Mutations in an antibody against 3-dehydroquinate dehydratase from Enterobacterales

Target sequence (residues given without a chain label are the target's): MRMPAGVKVIMSNHDFHKTPAQEDIIYRLRRMQDLGADLPKIAVMPQSPQDVLTLLAATLTMKEKYATRPLITMSMANPWR

Starting Fv, with heavy chain (HC) and light chain (LC) each numbered sequentially: VH: QVQLVQSGAEVKKPGSSVKVSCKASGGSFRNSKFSWVRQAPGQGLEWMGWILPIRGKANYAQKFQGRVIITADESSNTAYMELNSLKSEDTAVYYCAKESFDFGDSDSSDDSLYNYIWGQGTMVTVSS VL: DIVLTQTPLSLPVSLGDQASISCRSSQSLNYYENYSLLHWYLQKPGQSPKLLIYKASNRASGVPDRFSGSGSGTDFTLKISRVEAEDLGVYFCSQDVNPPNETFGAGTKLELK

Predicted complex (target, then binder):
Amino acid sequence: MRMPAGVKVIMSNHDFHKTPAQEDIIYRLRRMQDLGADLPKIAVMPQSPQDVLTLLAATLTMKEKYATRPLITMSMANPWR
Amino acid sequence: QVQLVQSGAEVKKPGSSVKVSCKASGGSFRNSKFSWVRQAPGQGLEWMGWILPIRGKANYAQKFQGRVIITADESSNTAYMELNSLKSEDTAVYYCAKESFDFGDSDSSDDSLYNYIWGQGTMVTVSS
Amino acid sequence: DIVLTQTPLSLPVSLGDQASISCRSSQSLNYYENYSLLHWYLQKPGQSPKLLIYKASNRASGVPDRFSGSGSGTDFTLKISRVEAEDLGVYFCSQDVNPPNETFGAGTKLELK
């Protein structure tokens, strides 16, 4: 029924159509962290190579300034191909 | 389509407790954040706390810490708020609300973290 | 902990007027550089609140462009360029800078003169 104490919680956010702005990615990850996620995860759809760089920049900022736990950030396609 | 249906109005004496239910239909119950907000007659909104059912642990506004118990039951898709040691100033309409944002694999919109789906409200009257 | 003070508490208007509602925060609501976590809701009689503006200045889906939000830090304003009958009700500001500790302003009642 309810998850037992000590079970890790993954919170996921998806955008199947675009990559949000860097600050929105950071906000969503911080929000999941603040709500108690053990593993905040975001997966977004790149429309260009720049979108992959945007996600990576958000990931770096999140890791350096805000994260207190591991993250998963995923670009759902390879736009260089 | 997500819908939240709350239990009926209650009249309580000071010092007693009340437990309000909020049954969800549609959406993903376990991956949704359920919040409780109250509104005294003619007054503004006052946030009480929230629960994420997959997490199972509730979080409370400081004002209510120690008096409120928020729980969730996945088998019935129902969230509960119990307020203890009732006082006359606890007379209010009590709302459950969930964000449109789910914390699972669903797609999201830019405003989903701020856009709430609300129950119809439950009037709790505390009088002697 | 964070207090939101709305002014005015009552705002009588005629249809077609411009309306302006203020929300002042006891602490900065800035979250990331230029983003403030201050939101505006409209509650009509007998209804639940509906989102109008999120993050100070972004209109929610389906909200007419006569609604605009502005401000940052501690001082925020909601403007309605031409009030329509459907705009009447109580406007609340809210903040969620430090979840789970959300708070609301006391509300501003927009009503006909």

All structures and changes in binding here are computational predictions, not measurements.

1. HC Phe101Ile with HC Gly104Tyr scores about level with the starting baseline and is not kept. HC Phe101 packs against target Asn13, whereas isoleucine reaches the hydrophobic Met11 and Leu35, and the new tyrosine only grazes His14. The pose shifts, and HC Phe103 loses its Met11 contact and backbone hydrogen bond to Ser12, so gains and losses may cancel.

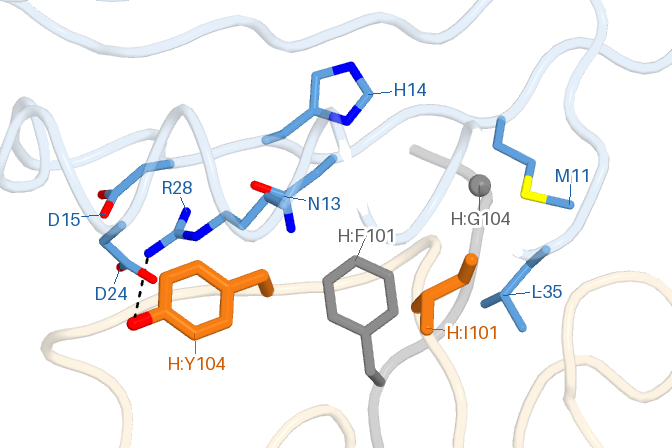
HC Phe101Ile and HC Gly104Tyr near target Met11, Asn13, His14 and Leu35, with old side chains gray, new ones orange and target residues blue. Here and below, any dashes link polar atoms that lie close in one sampled model; only those that persist from model to model count as bonds in the text.

2. HC Tyr114Ser with LC Asp96Pro is expected to make little difference, and the baseline stays. Serine gives up the tyrosine's packing on target Tyr27. Proline, in CDR-L3, trades a hydrogen bond to Tyr27 and a salt bridge to Arg31 for a backbone hydrogen bond to Arg31. The shifted pose brings other CDRs onto Leu35, which may compensate.

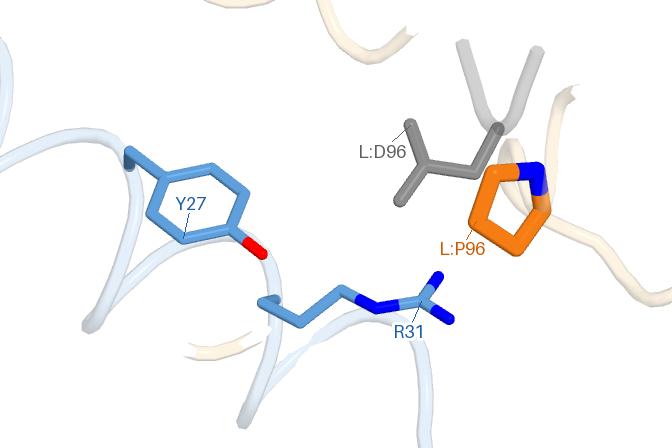
LC Asp96Pro beside target Tyr27 and Arg31.

3. HC Ser106Gly with LC Tyr32Val is predicted to bind better and becomes the baseline. In CDR-H3, a serine that only brushes target His14 and Phe16 gives way to a glycine that hydrogen-bonds to His14 through its backbone, perhaps thanks to its greater flexibility. In CDR-L1, valine loses the tyrosine's hydrogen bond to Gln22 and packing on Glu23, Ile26, Thr61 and Tyr66, and just skims Glu23. Those contacts appear dispensable, though neither mutation can be credited alone.

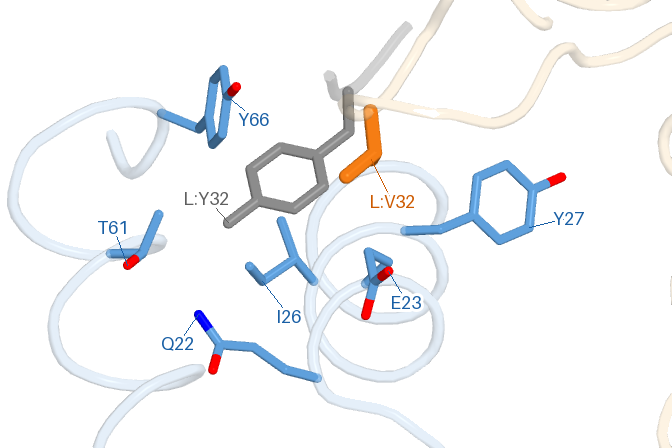
LC Tyr32Val with target Gln22, Glu23, Ile26, Thr61 and Tyr66.

4. HC Ile54Leu with HC Arg55Asn, both in CDR-H2, is expected to enhance affinity and is carried forward. Leucine packs on target Met11 where isoleucine met Val9. Asparagine rests on Met3, giving up arginine's Val9 packing, hydrogen bond to the Gly36 backbone and salt bridge to Asp38. HC Asp102 also gains a backbone hydrogen bond to Asn13, so the pair may let the neighboring CDR-H3 settle against the target strand.

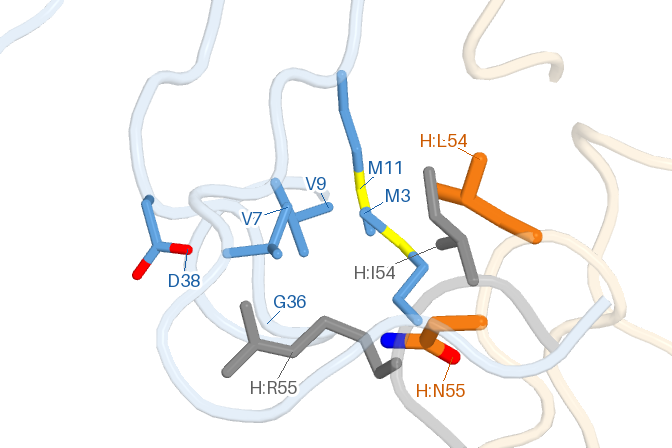
HC Ile54Leu and HC Arg55Asn near target Met3, Val9, Met11, Gly36 and Asp38.

5. HC Lys57Arg with HC Phe103Tyr scores below the baseline and is dropped. The lysine has no stable contact, and arginine hardly reaches target Gly36. HC Phe103 packs on Met32 and Leu35 and pairs its backbone with Ser12, whereas tyrosine packs only on Met11. The added hydroxyl may be a poor fit for this hydrophobic patch.

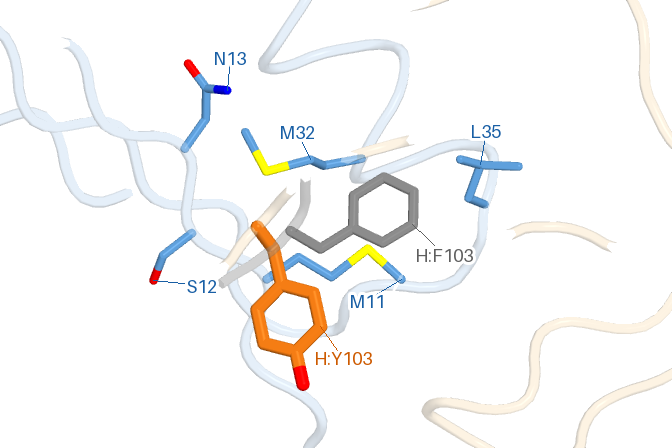
HC Phe103Tyr among target Met11, Ser12, Met32 and Leu35.

6. HC Leu54Ile with LC Tyr35Pro is predicted to bind far worse and is set aside. Isoleucine returns from target Met11 to Val9. Proline keeps the tyrosine's contact with Tyr27 but loses Glu23, and its restricted backbone may distort CDR-L1. CDR-H3 also loses hydrogen bonds to Asn13 and His17; either mutation could be responsible.

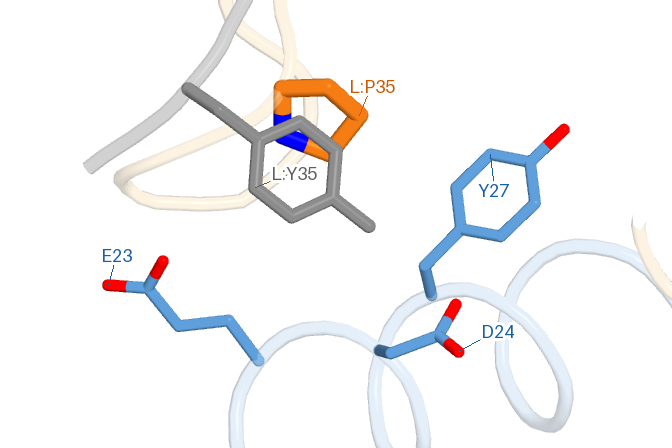
LC Tyr35Pro beside target Glu23, Asp24 and Tyr27.

7. HC Phe103Met with HC Asp107Gly is expected to hurt, so the baseline stands. Methionine packs on target Met11 but loses Met32, Leu35 and the backbone bond to Ser12. Glycine removes a repulsion with Asp15, along with the aspartate's packing on Phe16 and hydrogen bonds to His17 and the Phe16 backbone. Relieving that repulsion apparently cannot make up for the combined losses.

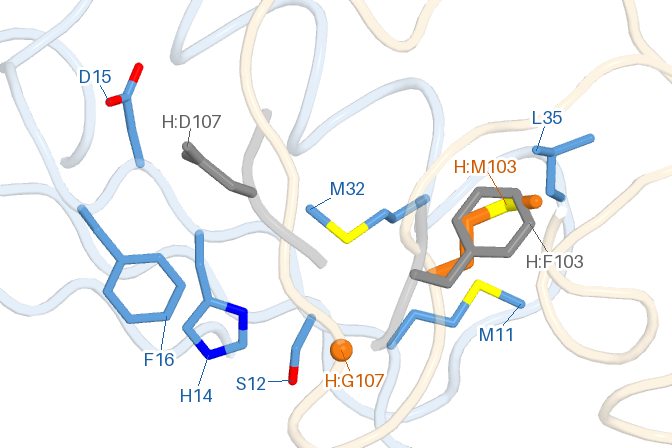
HC Phe103Met and HC Asp107Gly with target Met11, Ser12, Asp15, Phe16, Met32 and Leu35.

8. HC Ser32Tyr with LC Tyr35Ile scores above the baseline and replaces it. Neither residue at HC 32, in CDR-H1, holds a target contact, and LC Ile35 packs on Glu23 and Tyr27 as the tyrosine does. These contacts do not explain the result. The effect may be indirect, since HC Gly106 regains a backbone hydrogen bond to His14 and HC Ser109 now packs on Asp15.

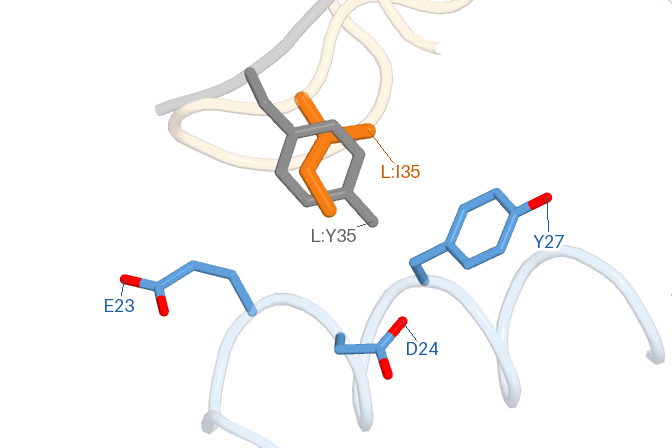
LC Tyr35Ile next to target Glu23, Asp24 and Tyr27.

9. HC Lys33His with LC Tyr31Asn is expected to reduce affinity sharply and is not kept. In the baseline, HC Lys33 packs on target Leu35 despite lying near the like-charged Arg31. LC Tyr31 lies along the target helix, packing on Tyr27, Arg30 and Asp34 and hydrogen-bonding to Arg30, Arg31 and Asp34. Asparagine is plausibly too short to do the same, but the variant cannot be placed reliably on the target, so its contacts are unknown.

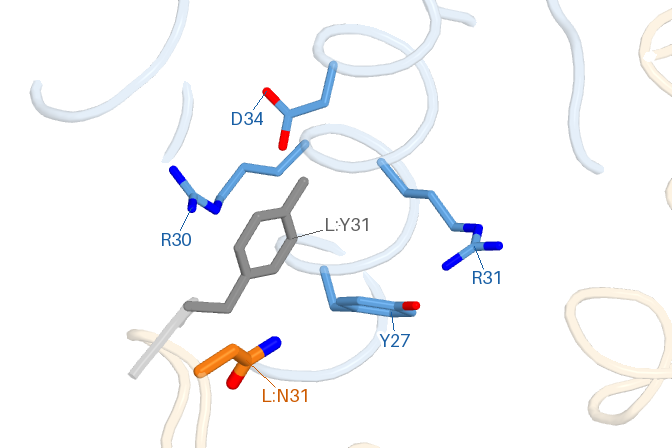
LC Tyr31Asn with target Tyr27, Arg30, Arg31 and Asp34.

10. HC Trp50Leu with HC Gly106Leu is predicted to bind worse, leaving the baseline in place. The smaller leucine at HC 50, in CDR-H2, scarcely reaches target Leu35, where tryptophan packs. HC Leu106 loses glycine's backbone bond to His14, and nearby CDR-H3 residues lose hydrogen bonds to Ser12, His14 and Phe16. A side chain here may keep the loop from lying against the target.

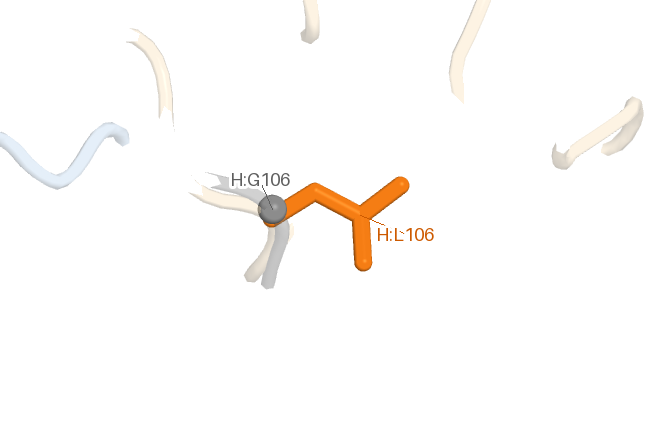
HC Gly106Leu, with no target residue near enough to be drawn.

11. HC Asn59Ser with LC Leu37Gly leaves predicted binding essentially unchanged and is not adopted. HC 59, in CDR-H2, has no lasting contact either way. Glycine removes the leucine's packing on target Tyr27, which seems affordable, perhaps because other CDR-L1 residues also cover that ring.

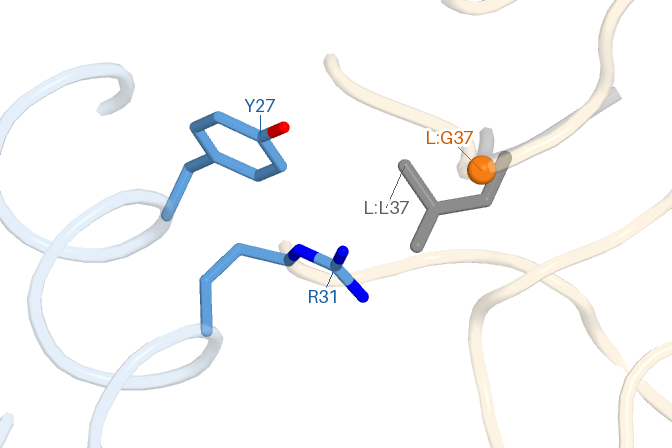
LC Leu37Gly near target Tyr27 and Arg31.

12. HC Phe103Tyr with HC Gly106Ser scores below the baseline and is discarded. This time tyrosine keeps the packing on target Met11, Arg31, Met32 and Leu35 and adds a hydrogen bond to Arg31, but again lacks the backbone bond to Ser12. Serine loses glycine's bond to His14, and neighboring residues lose bonds to Asn13, His14 and Phe16. The loop's register along the strand seems to matter more than a new side-chain hydrogen bond.

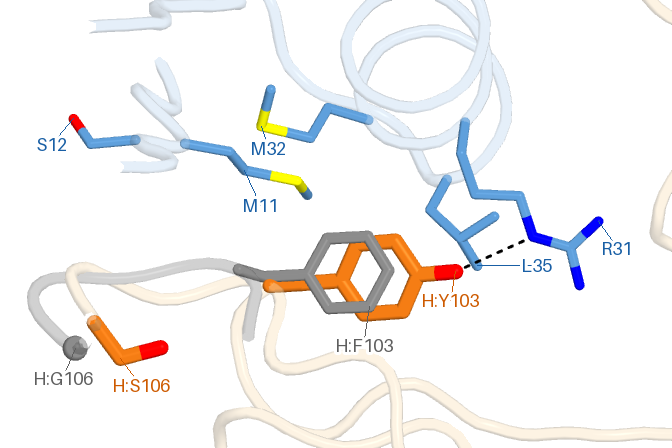
HC Phe103Tyr and HC Gly106Ser with target Met11, Ser12, Arg31, Met32 and Leu35.

13. HC Glu99Tyr with LC Leu37Trp is expected neither to help nor to hurt, and the baseline is retained. In CDR-H3, tyrosine replaces a salt bridge to target Arg31 with packing on it and hydrogen bonds to both Arg31 and Tyr27. Tryptophan packs on Tyr27 as leucine does. HC Ser109 loses contact with Asp15, His17 and Lys18, possibly offsetting any gain.

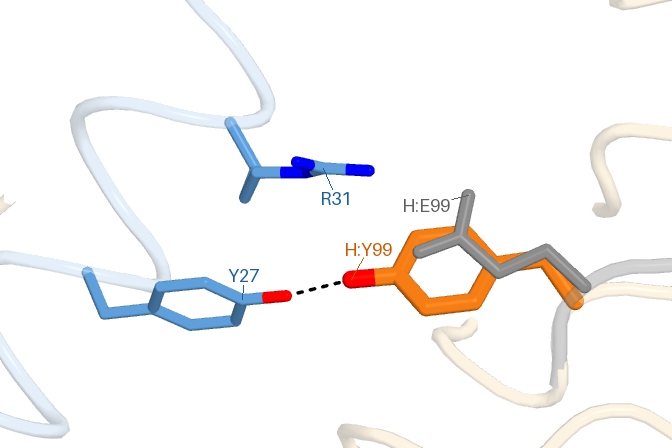
HC Glu99Tyr beside target Tyr27 and Arg31.

14. HC Ser108Arg with LC Val32Phe scores far below the baseline and is dropped. HC Ser108 hydrogen-bonds to target Asn13 and pairs its backbone with His14. Arginine makes only glancing contacts, including with the positively charged Lys18 and Arg28, so both its bulk and its charge may be unsuitable. Phenylalanine keeps valine's packing on Glu23 and Ile26 and exchanges Tyr27 for Thr61. It may contribute too, as the adjacent LC Tyr31 loses a hydrogen bond to the Arg30 backbone.

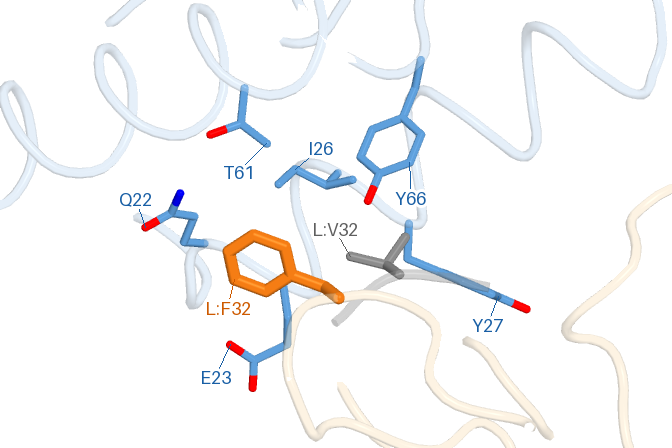
LC Val32Phe among target Glu23, Ile26, Tyr27 and Thr61.

15. HC Asn55Arg with HC Phe101Met is predicted to bind about as well as the baseline and is not kept. Arginine packs on target Val9, as asparagine now does, and adds a hydrogen bond to the Leu35 backbone. Methionine keeps phenylalanine's contacts with Arg28 and Arg31 but exchanges Tyr27 and Met32 for Asn13. Both positions appear fairly tolerant, so Arg55Asn may not be what drives the gain in variant 4.

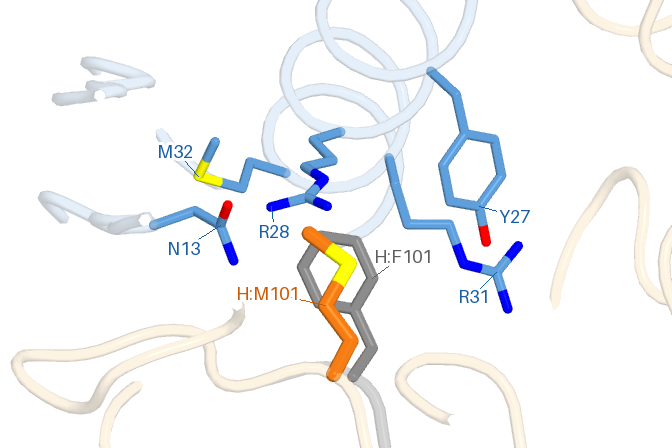
HC Phe101Met with target Asn13, Tyr27, Arg28, Arg31 and Met32.

The best design is variant 8, which carries HC Ser32Tyr, HC Ile54Leu, HC Arg55Asn, HC Ser106Gly, LC Tyr32Val and LC Tyr35Ile. It is predicted to bind far better than the starting antibody, and its interface is modelled with confidence.

Final sequence: VH: QVQLVQSGAEVKKPGSSVKVSCKASGGSFRNYKFSWVRQAPGQGLEWMGWILPLNGKANYAQKFQGRVIITADESSNTAYMELNSLKSEDTAVYYCAKESFDFGDGDSSDDSLYNYIWGQGTMVTVSS VL: DIVLTQTPLSLPVSLGDQASISCRSSQSLNYVENISLLHWYLQKPGQSPKLLIYKASNRASGVPDRFSGSGSGTDFTLKISRVEAEDLGVYFCSQDVNPPNETFGAGTKLELK

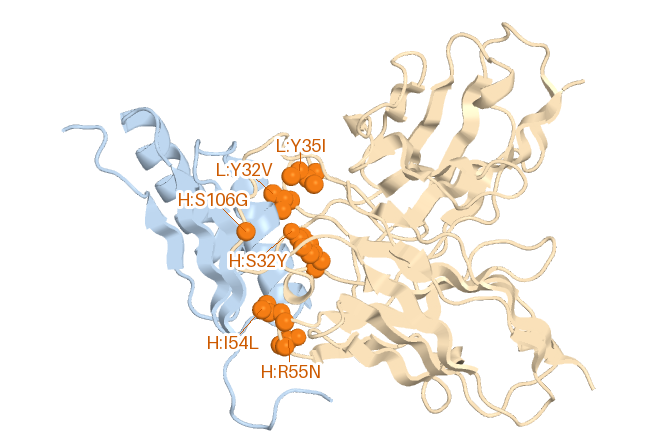
The final complex, with the target pale blue, the antibody pale orange and side chains that differ from the start as orange spheres.

The predictions favor a CDR-H3 that hydrogen-bonds, largely through its backbone, along the target strand and loop from Ser12 to Lys18. That means glycine at HC 106, a small polar serine at HC 108 and aspartate at HC 107, with phenylalanine at HC 103 on the hydrophobic Met11, Met32 and Leu35 and tryptophan at HC 50 also covering Leu35. On the helix from Glu23 to Asp34, they favor tyrosine at LC 31, which both packs and hydrogen-bonds, alongside branched aliphatic residues at LC 32 and LC 35. HC 55, HC 101 and LC 37 look permissive, and either salt bridge to Arg31 appears replaceable.

Changes to avoid, going by predicted binding, are tyrosine or methionine at HC 103, a side chain at HC 106, arginine at HC 108, asparagine at LC 31, an aromatic ring at LC 32 and proline at LC 35. Every variant pairs two mutations, so these preferences are inferences, best supported where the pattern recurs, as at HC 103 and HC 106.